A binder for this site on an NHL repeat-containing protein from Bdelloidea faces a mixed chemical problem. The target's strands present aromatic and aliphatic side chains beside charged and polar groups, and covering the greasy surface risks cutting those neighbours off from water.

Target sequence: MDENGSLYGVDNGKDEVRRYRRGESQGTVIAGGNGSGNRLDQLSYPRYVFVDRDHSVYVSDLVNHRVMKWVEGAKQGIVVAGGQGS

Starting sequence of the 69-residue minibinder: MNKGKSFDEQLEEILEEMLEKYGDELSDDGIEFIEIWKLDYMEYSEESEEEVKKFRKNLESLIKNMLKN

Predicted complex (target, then binder):
């Protein structure tokens, strides 16, 4: 839950993260939600989420072996850890 | 590379090093996230010296992104 009382839910079956604001009956997709895959706008079996003070969402994108950061309002994420071979 | 340490022990030491360096600036939730991510890394990565180096690089990158905000 963030400082405004919003809840964040990870749905690894739909490969998306939703935000539920106070008083809302439905959540808003804020990360993923474009099918399962490894594109920057996709997630594959997201497992855990952390929300920072600027409301950016860090998602452990498990099958893709990466952590994604979704800045509030962004249409795609940024890889901040993993996702690369060496 | 330390010959007498397991893959898991090496990742634990890296995480402890990063928490010593950055932990005062990270929130409890942020620390929990990186601890969970380490456990996932242990489960899914190959146990090699190369993967230990990648973990260090990737963990530091993640923490620096968390601290930018």
């Amino acid at each position: 839950m963030d400082e405004n009382g919003s809840l964040y839910g990870v749905d690894n079956g739909k490969d998306e993260v939703r935000r539920y604001r106070r008083g809302e009956s439905q959540g808003t997709v804020i990360a993923g939600g474009n099918g399962s895959g490894n594109r920057l706008d996709q997630l594959s079996y997201p497992r855990y989420v952390f929300v920072d003070r600027d409301h950016s969402v860090y998602v452990s994108d498990l099958v893709n072996h990466r952590v994604m950061k979704w800045v509030e309002g962004a249409k795609q994420g940024i890889v901040v850890a993993g996702g690369q071979g060496s | 590379m330390n010959k007498g340490k397991s893959f898991d022990e090496q990742l634990e030491e890296i995480l402890e090093e990063m928490l010593e360096k950055y932990g005062d600036e990270l929130s409890d939730d942020g620390i929990e996230f990186i601890e969970i991510w380490k456990l996932d890394y242990m489960e899914y990565s190959e146990e090699s010296e190369e993967e230990v180096k990648k973990f260090r690089k990737n963990l530091e990158s993640l923490i620096k992104n968390m601290l930018k905000n």

All structures and binding effects here come from computed models of the interface, not from measurement. Each design makes changes to the baseline, the best binder so far, which is initially the starting sequence.

## Design 1

Binder D29 rests on target F50, while E32 and N69 hydrogen-bond to target Y48 and D52, respectively. How would binding shift with D29I, E32Y and N69D?

It would likely weaken. I29 still meets target F50, but Y32 has no steady partner. D69 pairs with target K69 while lying near target D52, so repulsion and lost hydrogen bonds may outweigh the new salt bridge.

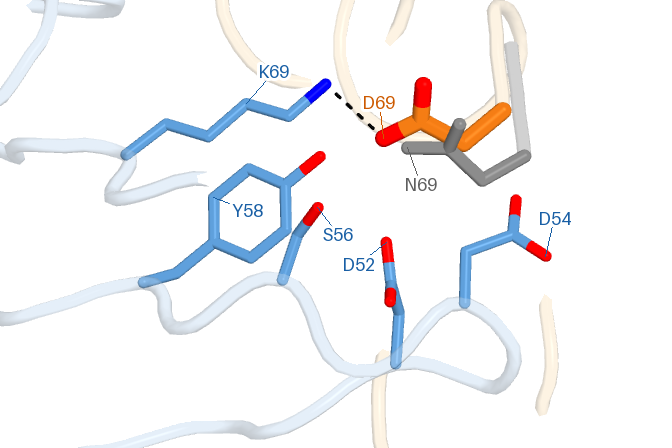
N69D near target D52 and K69, with the old side chain gray, the new one orange and target residues blue. These views use one predicted model apiece and draw its polar contacts as dashes; the text goes by what most predictions agree on, which may be fewer bonds.

## Design 2

Binder I36 touches target Y48, D40 forms a salt bridge with target R47, and binder L62 lies against target Y58 and V67. What do I36T, D40N and L62A mean for target engagement?

Probably much weaker engagement. No reliable bound arrangement emerges. Trimming hydrophobic side chains while removing a charge may leave both contacting helices poorly anchored.

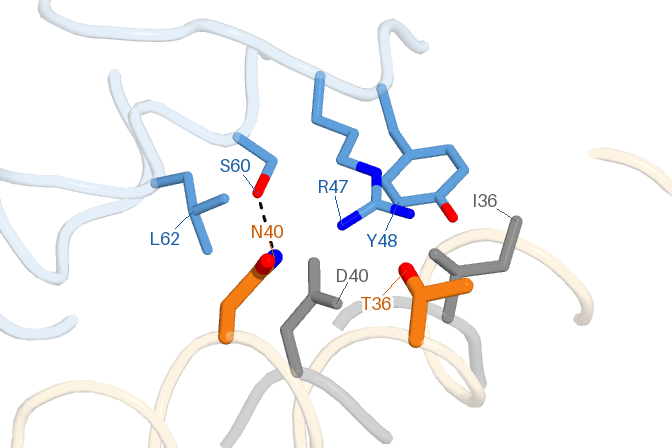
D40N and I36T beside target R47, Y48, S60 and L62.

## Design 3

Binder E32 and D40 make polar contacts with target Y48 and R47, whereas E50 has no steady target partner. Do E32L, D40L and E50F help or harm binding?

They are predicted to harm it greatly, leaving the binder's placement uncertain. Leucine can supply neither the hydrogen bond nor the salt bridge, which may be part of the reason.

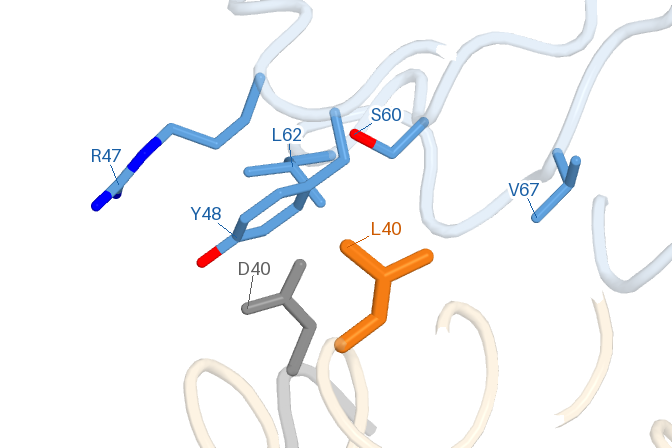
D40L among target R47, Y48, S60 and L62.

## Design 4

Binder D29 touches target F50, N58 hydrogen-bonds to the backbone of target G82, and binder L62 contacts target Y58 and V67. Would D29W, N58A and L62R make binding any different from the baseline?

Yes, it is expected to be far weaker. The model yields no trustworthy contacts, but placing a charged arginine against a hydrophobic patch is a plausible cost.

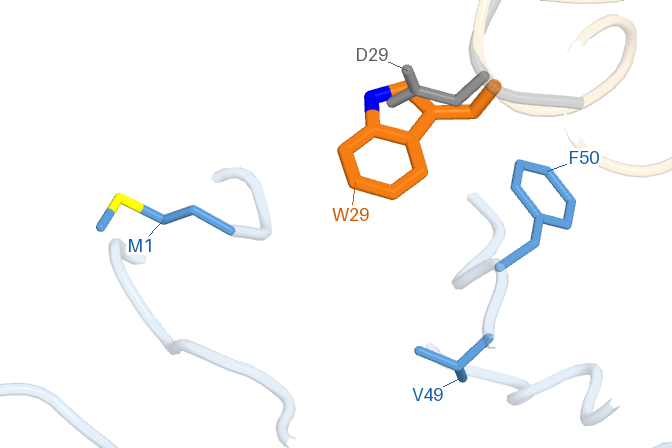
D29W overlaid on the earlier pose, near target M1, V49 and F50.

## Design 5

Binder D40 pairs with target R47, Y44 touches target L62, and N58 meets target A81 and G82. Is binding lower or higher after D40T, Y44M and N58S?

Lower, by prediction. T40 and M44 touch target L62, M44 also reaches target H65, and S58 rests on target A81. This packing may not repay the lost salt bridge and the lost hydrogen bond to target G82.

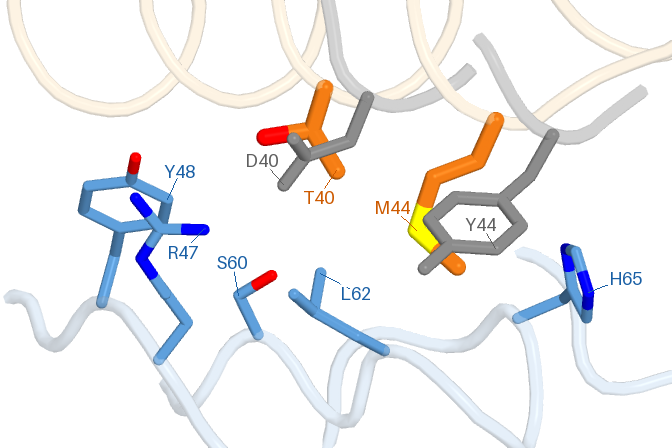
D40T and Y44M near target R47, L62 and H65.

## Design 6

Binder S27 grazes target F50, binder L62 sits on target Y58 and V67, and N65 contacts target Y58 and V80. How is binding affected by S27D, L62Y and N65H?

Very negatively in the model, which finds no convincing fit. Larger rings on neighbouring turns of helix 3 may crowd the interface.

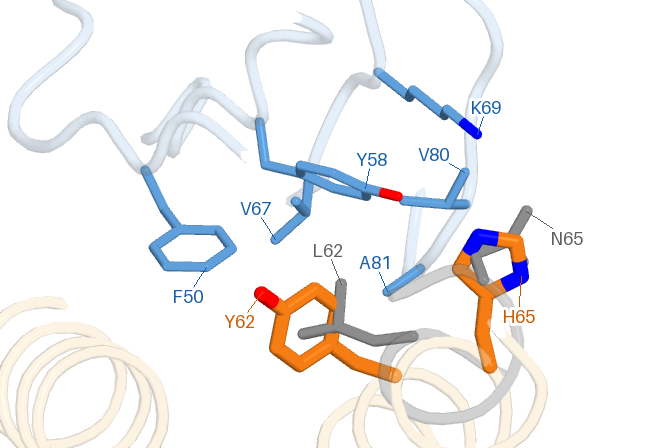
L62Y and N65H facing target Y58, V67, K69 and V80.

## Design 7

Binder F33 nestles among target Y48, V49, F50, Y58, V59, S60 and V67. Binder K54 has no steady contact, and N69 bonds to target D52. How would binding shift with F33R, K54R and N69D?

It would likely weaken sharply, with no dependable pose. Burying arginine in the largely nonpolar pocket is the leading suspect, though this design does not isolate it.

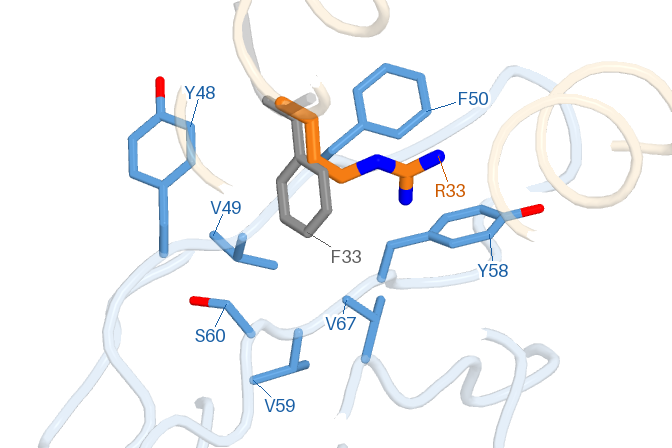
F33R overlaid on the earlier pose, among target Y48, F50, Y58 and V67.

## Design 8

Binder G30 only brushes target F50, beside the pocket that F33 fills. What consequence do G30A and F33L have for engagement?

Probably little or none, so the baseline stays. A30 now presses on target F50, while L33 retains only target Y48, Y58 and S60. Binder L62 gains target V80 and A81, but D40 loses its salt bridge. Gains and losses may cancel.

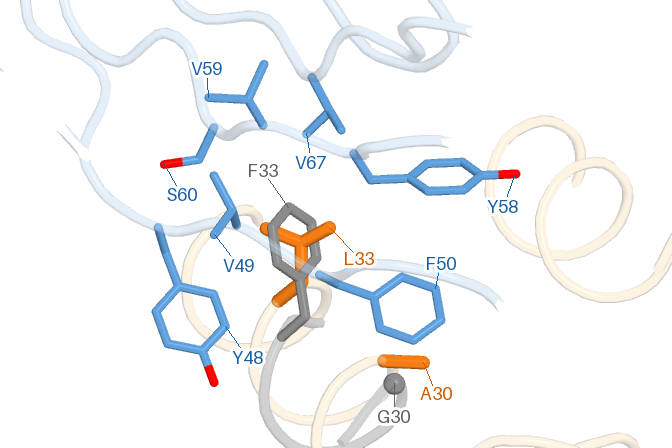
F33L and G30A beside target Y48, F50, Y58 and S60.

## Design 9

Along helix 2, binder G30 skims target F50, E32 bonds to target Y48, and D40 pairs with target R47. Do G30D, E32D and D40T help or harm?

They harm predicted binding severely, and the binder has no clear placement. A charge beside an aromatic ring, a shorter reach at 32 and a missing acid at 40 could all contribute.

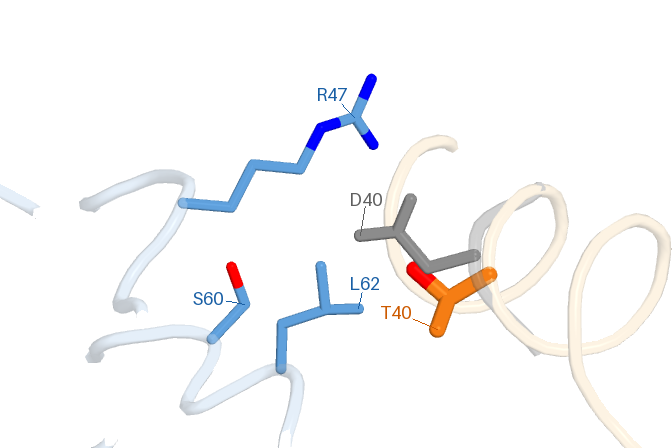
D40T overlaid on the earlier pose, near target R47, S60 and L62.

## Design 10

Binder G30 grazes target F50, and N69 hydrogen-bonds to target D52. N65 touches target V80 and bonds through its backbone to target Y58. Would G30A, N65D and N69Q alter binding?

Yes, it is predicted to strengthen, and this design becomes the baseline. A30 packs against target F50. D65 keeps the old contacts and adds a salt bridge to target K69 and a hydrogen bond to target Y58. These gains apparently outweigh Q69 having no steady partner.

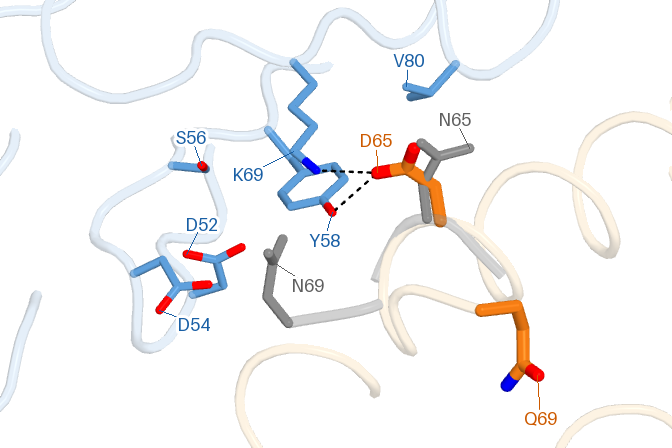
N65D and N69Q near target D52, Y58, K69 and V80.

## Design 11

Binder A30 touches target F50, F33 fills the pocket, and binder L62 meets target Y58 and V67. Is binding lower or higher after A30V, F33H and L62F?

Far lower in the prediction, with no credible pose. A more polar ring in the pocket and extra bulk on either side may spoil a close fit.

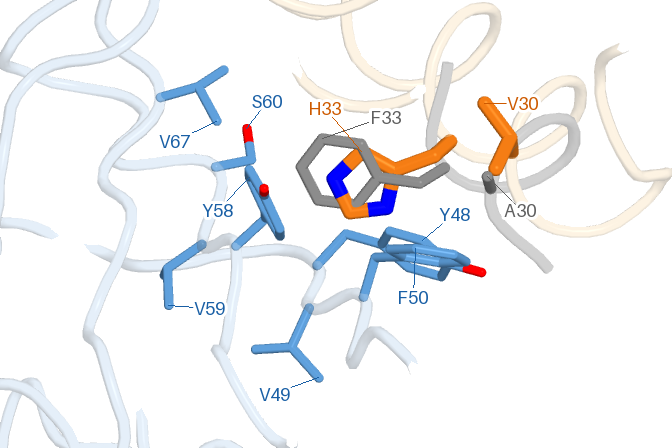
F33H and A30V among target Y48, F50, Y58 and V67.

## Design 12

Binder A30 contacts target F50, E32 bonds to target Y48, and N58 meets target A81 and G82. How is binding affected by A30W, E32V and N58Y?

The computed effect is strongly negative, and the interface is too uncertain to read. Tryptophan and tyrosine may need more room than these positions offer.

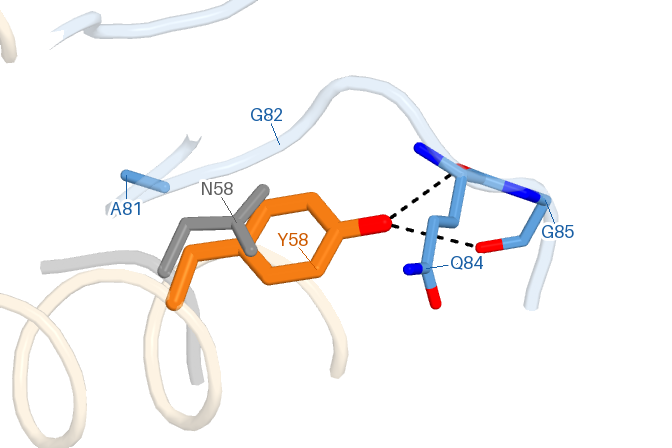
N58Y beside target A81, G82, Q84 and G85.

## Design 13

Binder E32 hydrogen-bonds to target Y48, N58 contacts target A81 and G82, and M66 lies on target F50 and Y58. How would binding shift with E32R, N58S and M66I?

It would probably strengthen, and all three changes join the baseline. R32 leans on target Y48 without the hydrogen bond, S58 and I66 keep their predecessors' partners, and D40 packs against target R47. These similar contacts do not clearly explain the gain.

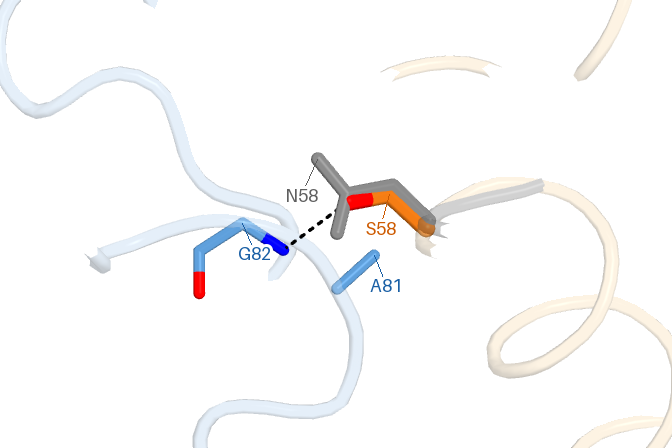
N58S beside target A81 and G82.

## Design 14

Binder W37 spans target V67 and A81, and D65 pairs with target K69. What do W37I and D65N mean for engagement?

Probably weaker engagement. I37 reaches only target V67, and N65 trades the salt bridge for a hydrogen bond. Reduced coverage and lost charge attraction are both plausible causes.

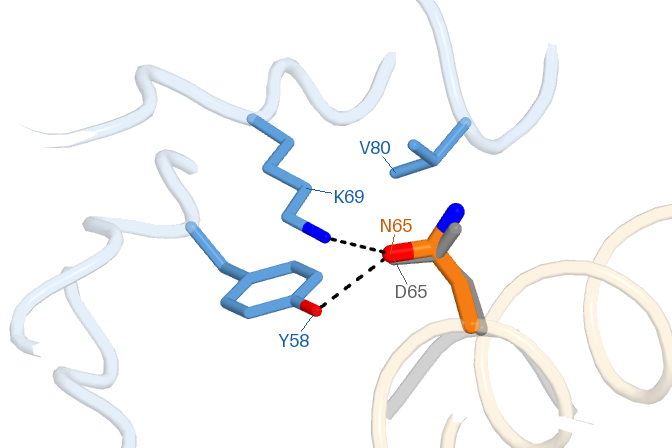
D65N near target Y58, K69 and V80.

## Design 15

Binder I36 rests on target Y48, while S58 touches target A81 and bonds to the backbone of target G82. Do I36A and S58L help or harm?

They are predicted to help, giving a new baseline. A36 still touches target Y48, and L58 covers target A81 and G82. D40 gains contact with target Y48 and a hydrogen bond to target S60, and E43 pairs with target R47. The smaller alanine may let helix 2 settle more favorably.

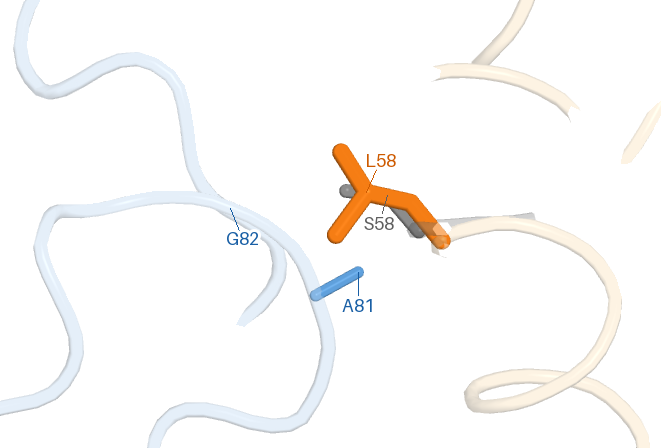
S58L beside target A81 and G82.

## Design 16

Binder W37 covers target V67 and A81, Y44 now touches target H65, and I66 meets target F50 and Y58. Would W37Y, Y44F and I66M leave binding any different?

Yes, much weaker in the model. Y37 misses target A81, F44 shifts to target L62, and M66 keeps the same partners. Binder D40 loses its bond to target S60, and K68 its salt bridge to target D52, suggesting that conservative changes can together unsettle a whole interface.

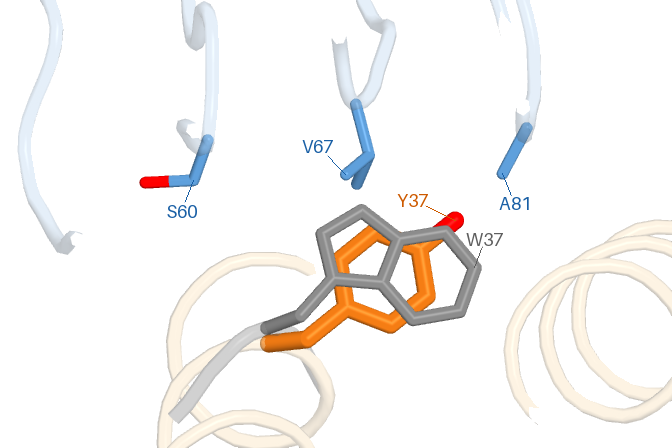
W37Y near target S60, V67 and A81.

## Design 17

Binder D29 touches target F50, A36 touches target Y48, and L58 covers target A81 and G82. Is binding lower or higher after D29E, A36G and L58N?

Neither, as predicted binding is essentially the same, and the baseline stands. E29 stays on target F50, G36 just grazes target Y48, and N58 retains only target A81. The forfeited packing seems to matter little in this combination.

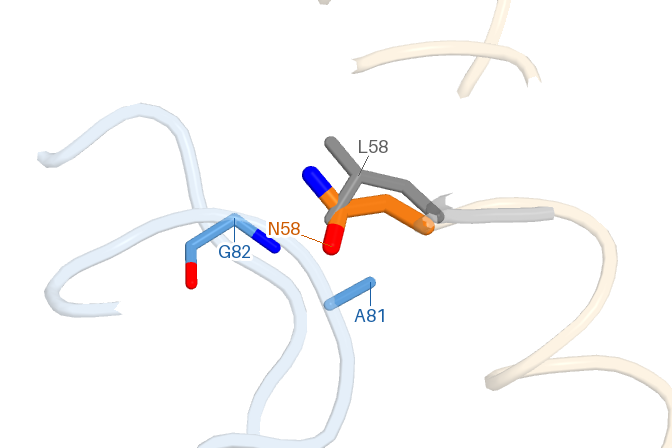
L58N beside target A81 and G82.

## Design 18

Binder D29 rests on target F50, while E43 and D65 form salt bridges with target R47 and K69, respectively. How is binding affected by D29L, E43Q and D65W?

Negatively, by prediction. L29 keeps its contact, Q43 disengages, and W65 lies across target K69, I78 and V80. The added packing probably cannot replace the charge pairs.

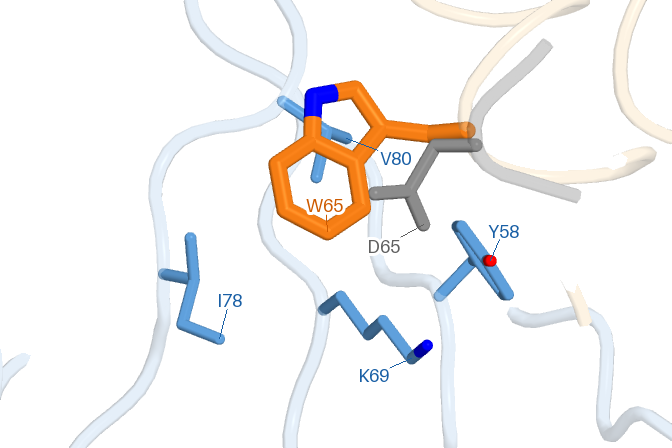
D65W among target Y58, K69, I78 and V80.

## What the target wants

Design 15 is the best overall, with predicted binding far better than the start. Its net changes are G30A, E32R, I36A, N58L, N65D, M66I and N69Q.

Final sequence: MNKGKSFDEQLEEILEEMLEKYGDELSDDAIRFIEAWKLDYMEYSEESEEEVKKFRKLLESLIKDILKQ

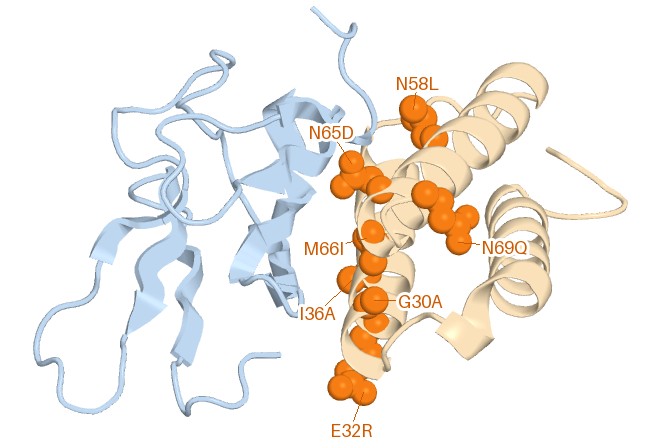
The final complex, with the target pale blue, the binder pale orange and side chains that differ from the start as orange spheres.

The predictions favor a hydrophobic core supplied by helices 2 and 3. Binder F33 fills the pocket around target Y48, F50 and Y58, W37 spans target V67 and A81, and binder L62 and I66 lie against target Y58. Alanine suits binder positions 30 and 36, next to the target's aromatic rings, while position 58 accepts leucine, serine or asparagine.

Around this core, the models favor acids facing the target's basic residues, with binder D40 and E43 at target R47 and binder D65 at target K69. They disfavor designs that remove these acids, put arginine or histidine at binder position 33, replace binder L62, shrink W37, or go beyond alanine in size at position 30. Because every design combines changes, these preferences are inferences about each position's share.